# Minibinder variants against a DUF4312 family protein from Paenibacillus larvae

Target sequence: MLREETLTLELHGKGNTKEQAFRQIFQQIQPAIKKQISEPPIWIEPLDMQVISAKESSCTERFMGFLFPRKKYTYEVQAKVTVRLCCIEMSKIVFDKEHEVLTPAQRVMKLR

Starting binder sequence: SLPEMYLKKAREVLGRARELLKQEGLSNNDEGFLMLIDYMLTKMINSFDKDEDKEVRAIRKAVRRADKKVQKKAKKLLNQ

Predicted starting complex, target first:
């Protein structure tokens, strides 16, 4: 019933903070899994994060050339994300029958 | 039940991941990994309160119904 599978995804993200760049990567994980796996996972377990490239770009913004210097940051991350997927085969969900000799009340209890 | 056990464990792991993210000297890999744990666990916890994924909601509903049936049967056995 439960099936596990390991998948590695190479994803790219960018943002004005490190958190935004990584978050953009994370938001791509489920869509990328859906393209590769026909059954939606009930749980996605993080196994590994390998940052291939992490770039911080800054630009000093000044008013009138020298007043009020202010840094603006852009973060770009490229990473390999490895996850374990846990899926259920929906077409095969059936109540298990126990091999047993039960009283009628116990039999009803197990079926309900 | 099984979803409640996962929720309790998820909150514990989330708390430790957030505590570790406050540390200095994390490598990019470690920082990214802990952020991924935070993202995934937060999304899982929130999904039990909203209909964000119909398949996950249907599975949760089926498990909850099965849990109720098992608990009812267990109560009958104890009251025999």

All structures here were computed, and every effect on binding is a prediction rather than a measurement.

## p.Asn29Lys + p.Leu36Tyr

In binder helix 2, Asn29 lay against target Met49 and Gln50 and hydrogen-bonded to the Val51 backbone, while binder Leu36 touched target Phe26 and Pro46. Replacing both was predicted to be very harmful relative to the starting design, which remained the reference. No reliable pose emerged, so neither substitution could be singled out.

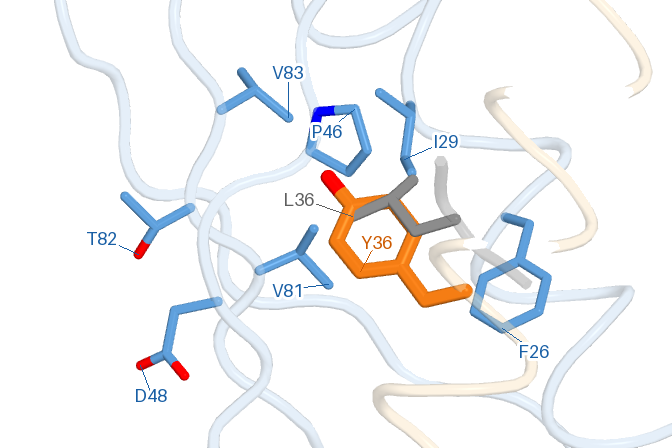
Binder p.Leu36Tyr, with the old side chain gray, the new one orange, and target residues including Phe26 and Pro46 blue. Here and below, any dashes link polar atoms that lie close in one sampled model; only those that persist from model to model count as bonds in the text.

## p.Ala62Val

Ala62, in binder helix 3, had no consistent target contact. Valine was predicted to be very helpful and entered the reference. It reached target Glu45, while binder Glu55 and Ala58 gained packing against target Trp43. The two added methyl groups probably filled a gap and helped seat the helix.

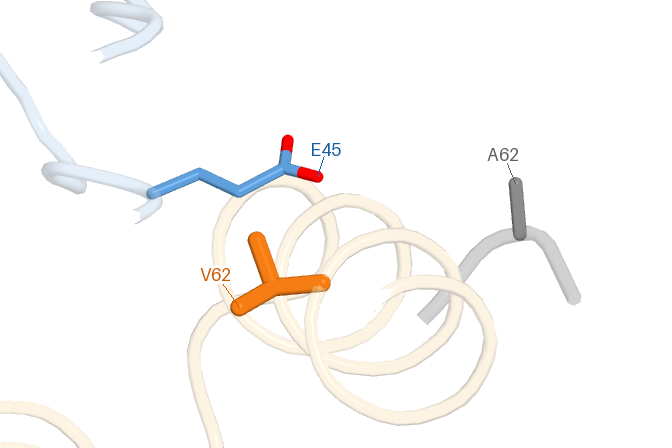
Binder p.Ala62Val beside target Glu45, with the old binder overlaid on the new pose.

## p.Asp49Arg + p.Glu55Lys

Binder loop residue Asp49 had no regular target partner, whereas Glu55 in helix 3 met target Trp43 through packing and a backbone hydrogen bond. The two charge reversals were predicted to be harmful and were dropped. Neither new residue held a contact, the binder shifted, and its Glu31 lost a salt bridge to target Lys18. Position 55 seemed the likelier cause, having had contacts to lose.

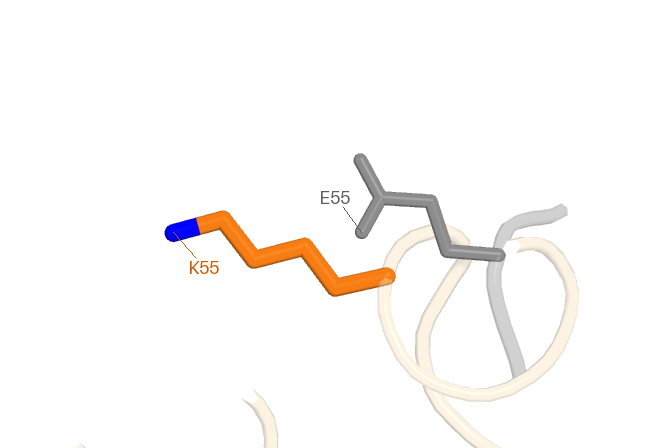
Binder p.Glu55Lys, with the old binder overlaid on the new pose.

## p.Ala66Ile

Binder Ala66, a turn beyond Val62, made no lasting contact with the target. Isoleucine here was predicted to be helpful and was carried forward. It rested on target Pro46, and binder Arg65 gained packing against target Arg84. The larger nonpolar side chain plausibly buried more of the proline ring, which helix 2 already touched.

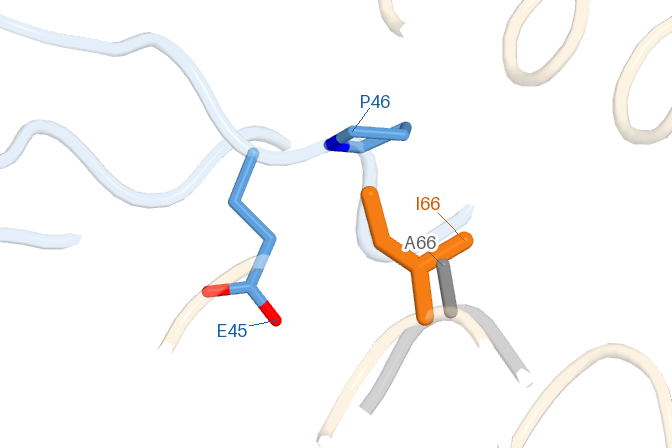
Binder p.Ala66Ile with target Glu45 and Pro46.

## p.Met40Gln

Met40 in binder helix 2 touched target Ile29, Ile44 and Pro46. Glutamine was predicted to be harmless but brought no gain, so the reference kept methionine. Gln40 retained the last two contacts, while binder Ile66 moved from target Pro46 to Glu45. A polar side chain of similar length apparently supplied enough packing.

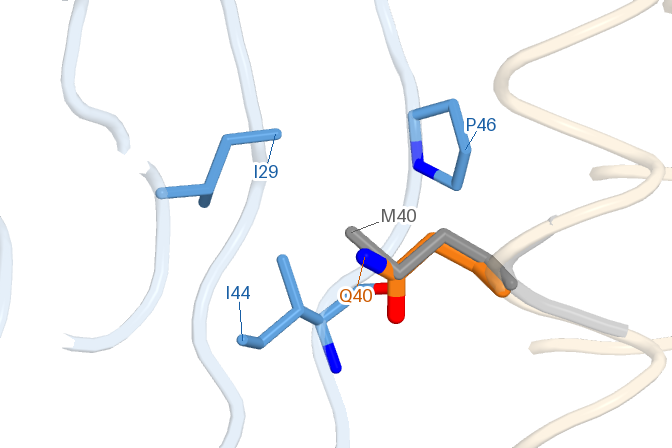
Binder p.Met40Gln with target Ile29, Ile44 and Pro46.

## p.Ala58Leu + p.Arg65Asn

In binder helix 3, Ala58 touched target Trp43, and Arg65 formed salt bridges with target Glu4 and Glu45 while lying against Arg84. This pair was predicted to be very harmful and was not kept. The pose changed, leaving both new residues without stable contacts. Asparagine, short and neutral, could not replace the salt bridges, though crowding by leucine may also have contributed.

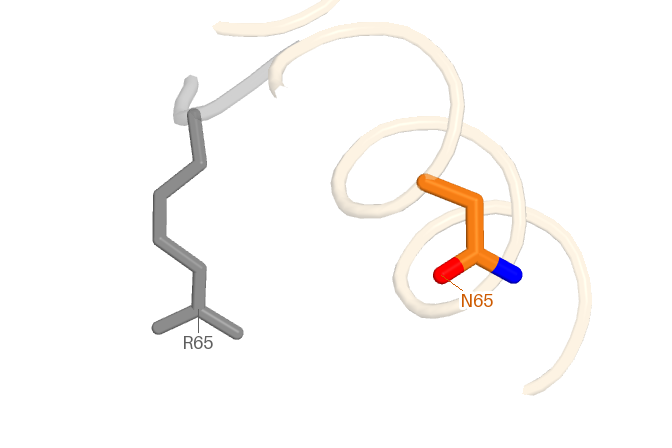
Binder p.Arg65Asn, with the old binder superposed on the new pose.

## p.Val62Ile

Binder Val62 sat against target Glu45. Enlarging it by one carbon was predicted to be very harmful, and valine stayed. Ile62 held no contact, and binder Lys54 and Arg65 lost their packing against target Ile88 and Arg84, respectively. Together with the alanine result, this suggested a narrow size preference that valine matched.

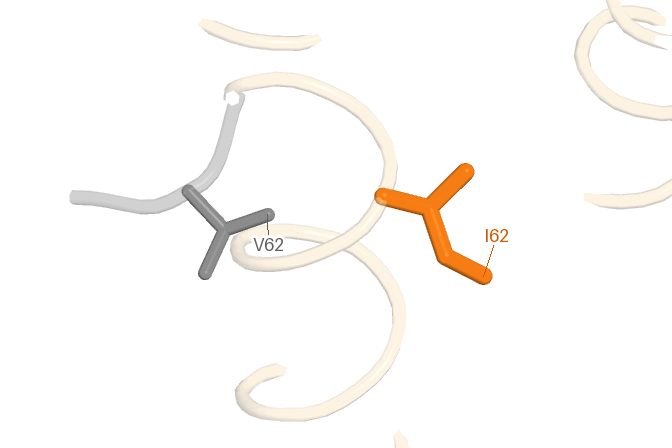
Binder p.Val62Ile, with the old binder superposed on the new pose.

## p.Met44Lys

Met44 in binder helix 2 leaned on target Trp43. The prediction for lysine was very harmful, and the reference stood. Modelling gave no dependable pose to inspect, but putting a charge where a nonpolar side chain had covered the tryptophan was probably costly.

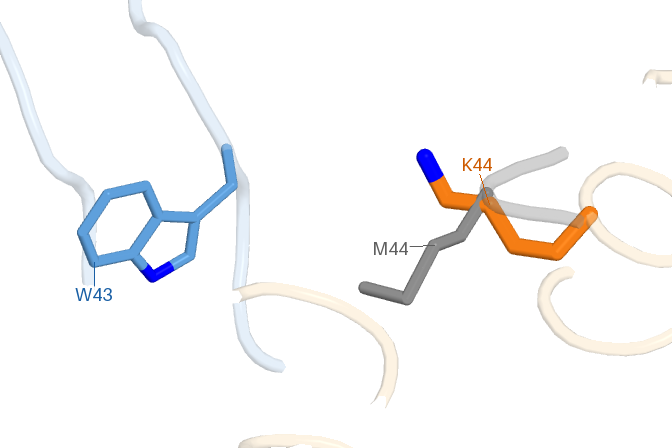
Binder p.Met44Lys beside target Trp43.

## p.Arg65Lys

Binder Arg65 bridged target Glu4 and Glu45 and packed against Glu45 and Arg84. Lysine was predicted to be harmful and was set aside. Both salt bridges survived, but the Arg84 packing disappeared, as did the contact of binder Val62 with target Glu45. Charge alone seemed insufficient, and arginine's broad, flat end probably added useful packing.

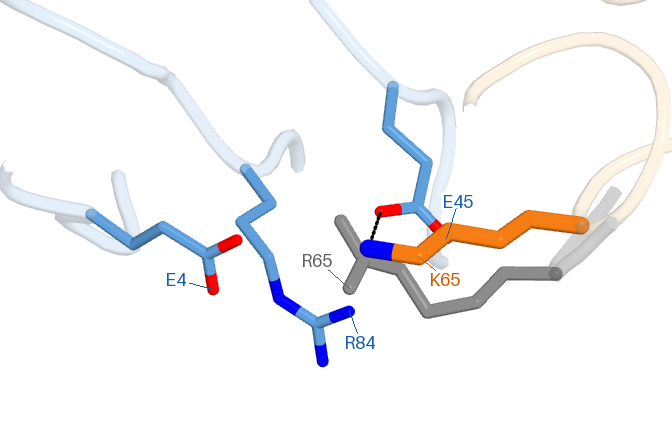
Binder p.Arg65Lys with target Glu4, Glu45 and Arg84.

## p.Glu55Ala

Binder Glu55 lay against target Ile42 and Trp43, with a backbone hydrogen bond to the latter. Trimming it to alanine was predicted to be very harmful, so glutamate remained. Ala55 kept none of these contacts, and the salt bridge from binder Glu31 to target Lys18 also vanished. The longer side chain may have helped orient the whole binder.

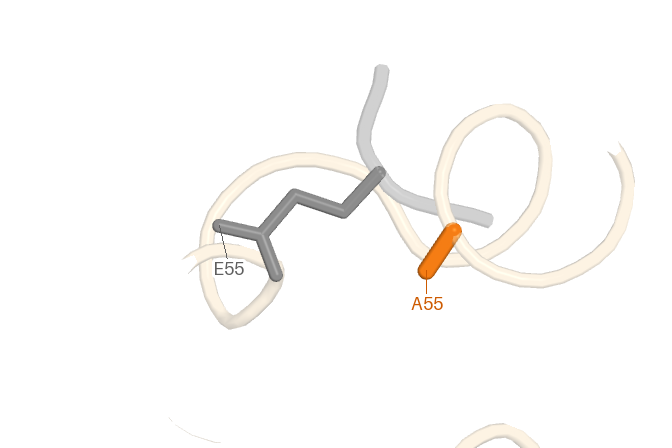
Binder p.Glu55Ala, with the old binder overlaid on the new pose.

## p.Phe48Leu

Phe48, in a binder loop, only grazed target Trp43. Leucine was predicted to be very harmful and was not adopted. Binder Leu48 and Ile59 both gained packing on that tryptophan, although binder Lys54 lost target Ile88. The contacts did not explain so large a penalty; phenylalanine may have supported the binder's own fold.

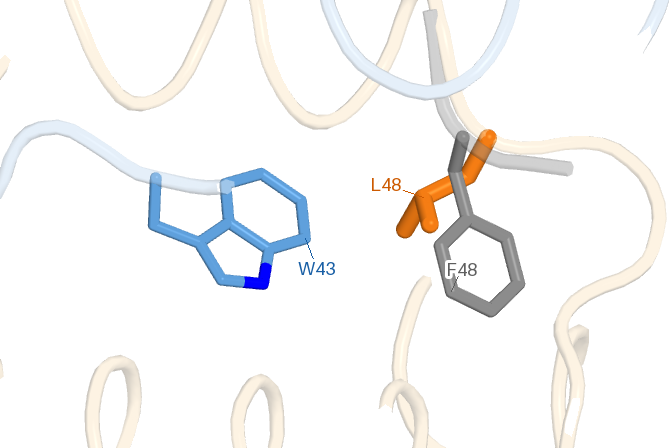
Binder p.Phe48Leu near target Trp43, with the old binder overlaid on the new pose.

## p.Ile37Lys + p.Ile59Leu

Binder Ile37 in helix 2 touched target Pro46, and binder Ile59 in helix 3 brushed target Trp43. Together the substitutions were predicted to be very harmful, leaving the reference unchanged. Both local contacts persisted, but helix 2 lost others, including its salt bridge to target Lys18. A charge beside the nonpolar proline was a plausible cause, though it was not tested alone.

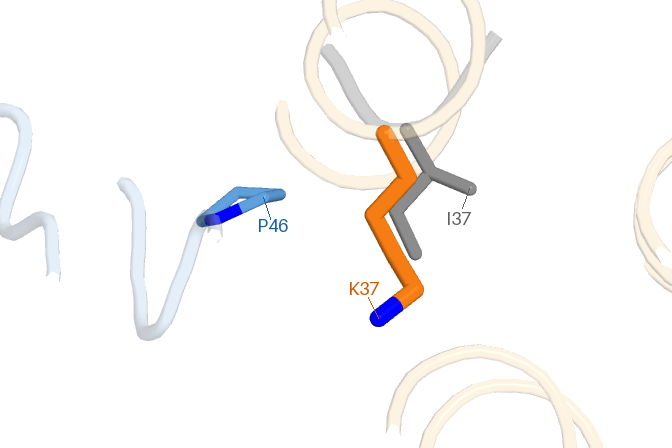
Binder p.Ile37Lys beside target Pro46.

## p.Met35Phe

Met35 in binder helix 2 lay along a target helix, against Glu19, Phe22 and Phe26. Phenylalanine was predicted to be very harmful and was discarded. It met the same residues, but the binder moved, and helix 3 lost packing on target Glu45 and Ile88. The rigid ring probably could not fit where flexible methionine had without displacing the binder.

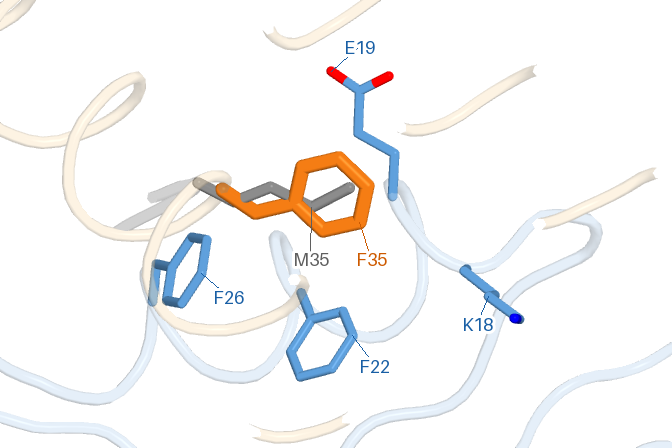
Binder p.Met35Phe with target Lys18, Glu19, Phe22 and Phe26.

## p.Leu36Phe

Binder Leu36 contacted target Phe26 and Pro46. This variant was predicted to be harmless, about level with the reference, which kept leucine. The ring additionally reached target Ile29, Val81 and Val83, while binder Met40 lost target Ile29 and binder Asn29 lost target Gln50. The site apparently had room for a ring, but gains and losses may have cancelled.

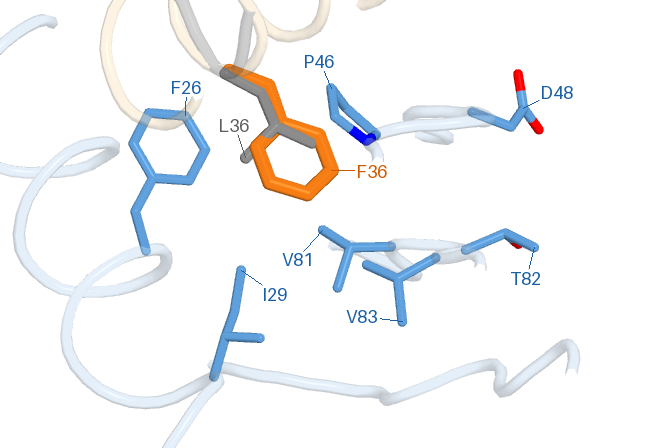
Binder p.Leu36Phe among target residues including Phe26, Ile29, Pro46, Val81 and Val83.

## p.Phe33Trp + p.Glu55Ile

Phe33 in binder helix 2 covered the target strand from Pro46 to Met49, and binder Glu55 engaged target Ile42 and Trp43. Changing both was predicted to be very harmful, and neither substitution was retained. The binder could not be placed with confidence. Losing Glu55 had already been costly, so the effect of tryptophan remained unresolved.

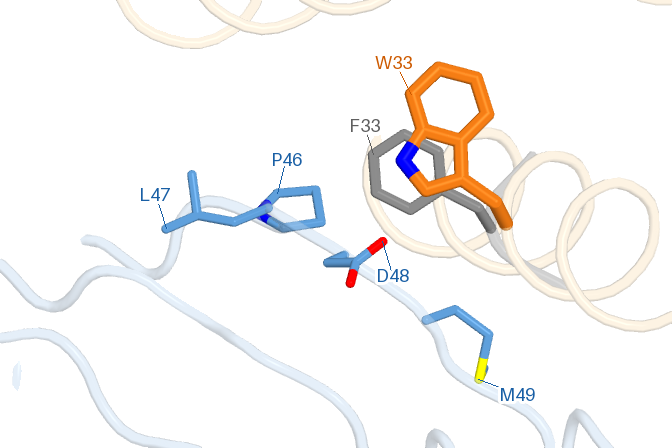
Binder p.Phe33Trp with target Pro46, Leu47, Asp48 and Met49.

## p.Phe48Met

Binder Phe48 made only glancing contact with target Trp43. Methionine was predicted to be very harmful, so phenylalanine stayed. Met48 had no persistent contact, and the binder settled differently, bringing its Tyr6 onto target Trp43. As with leucine, nonpolar character did not seem to replace the ring's structural role.

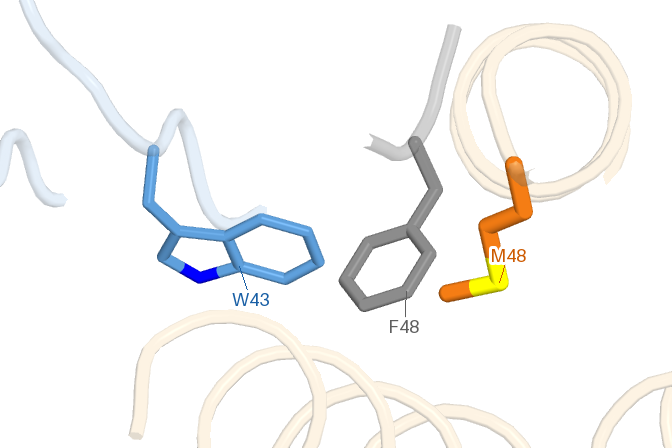
Binder p.Phe48Met near target Trp43.

## p.Met40Glu + p.Ile59Phe

Binder Met40 touched target Ile29, Ile44 and Pro46, while binder Ile59 scarcely reached target Trp43. The combination was predicted to be helpful and became the reference. Phe59 packed against the tryptophan, and Glu40 kept target Ile44 and Pro46, as glutamine had. Aromatic packing was a plausible source of the gain, but neither substitution was tested alone.

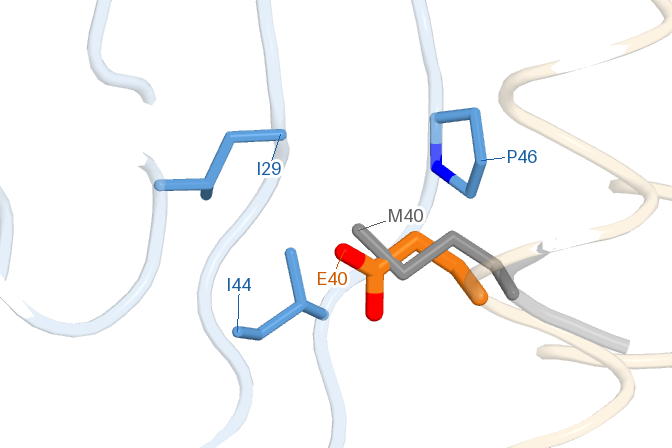
Binder p.Met40Glu with target Ile29, Ile44 and Pro46.

## p.Gly32Asn + p.Tyr39Ile

In binder helix 2, Gly32 skimmed target Phe22, Phe26 and Met49, and binder Tyr39 rested on target Phe26 and Gln27. This variant was predicted to be harmful and was not carried forward. Asn32 pressed against target Phe22 and Met49, while Ile39 kept only Phe26. The binder also lost its contacts with target Val51 and its salt bridge to Lys18. Added bulk at position 32 may have lifted that end of the helix, though the lost tyrosine could also have mattered.

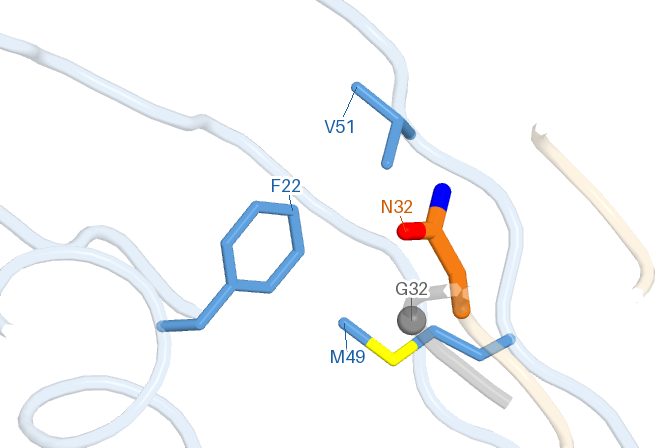
Binder p.Gly32Asn with target Phe22, Met49 and Val51.

## Final design: p.Met40Glu + p.Ile59Phe + p.Ala62Val + p.Ala66Ile

The best design of the series carried these four substitutions. Together they were predicted to be very helpful relative to the start, and the interface was modelled with confidence.

Final binder sequence: SLPEMYLKKAREVLGRARELLKQEGLSNNDEGFLMLIDYELTKMINSFDKDEDKEVRAFRKVVRRIDKKVQKKAKKLLNQ

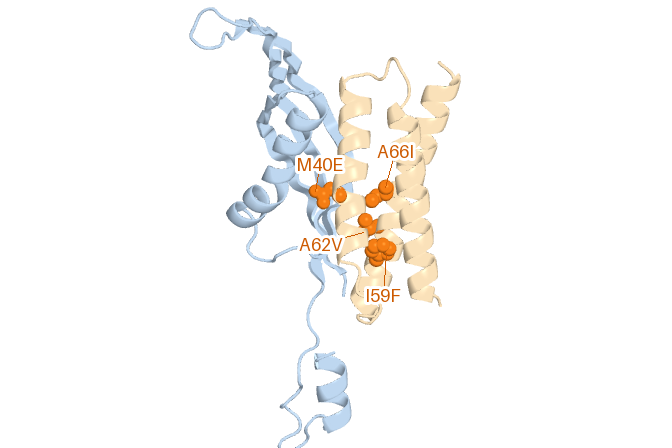
The final complex, with the target pale blue, the binder pale orange and side chains that differ from the start as orange spheres.

## What the predictions favored

The predictions favored two binder helices meeting over the target strand from Ile42 to Met49. On helix 2, binder Phe33, Leu36 and Ile37 gave nonpolar cover to target Pro46, while binder Met35 and Tyr39 covered target Phe26. Flexible methionine suited position 35, position 36 tolerated phenylalanine, and position 40 accepted polar side chains. Binder Asn29 and Glu31 supplied polar links to target Val51 and Lys18, probably helped by the small size of binder Gly32.

Target Trp43 was best surrounded by binder Met44, Glu55, Phe59 and Val62, with the binder's Phe48 ring preserved. Helix 3 did best with valine rather than alanine or isoleucine at 62, isoleucine at 66, and arginine at 65 facing target Glu4 and Glu45.

The predictions disfavored lysine at binder positions 44 and 65, extra bulk at 35 or beyond valine at 62, shortening Glu55, and removing the ring at 48. Additional local contacts were not enough in themselves, and every variant that shifted the overall pose was predicted to be harmful.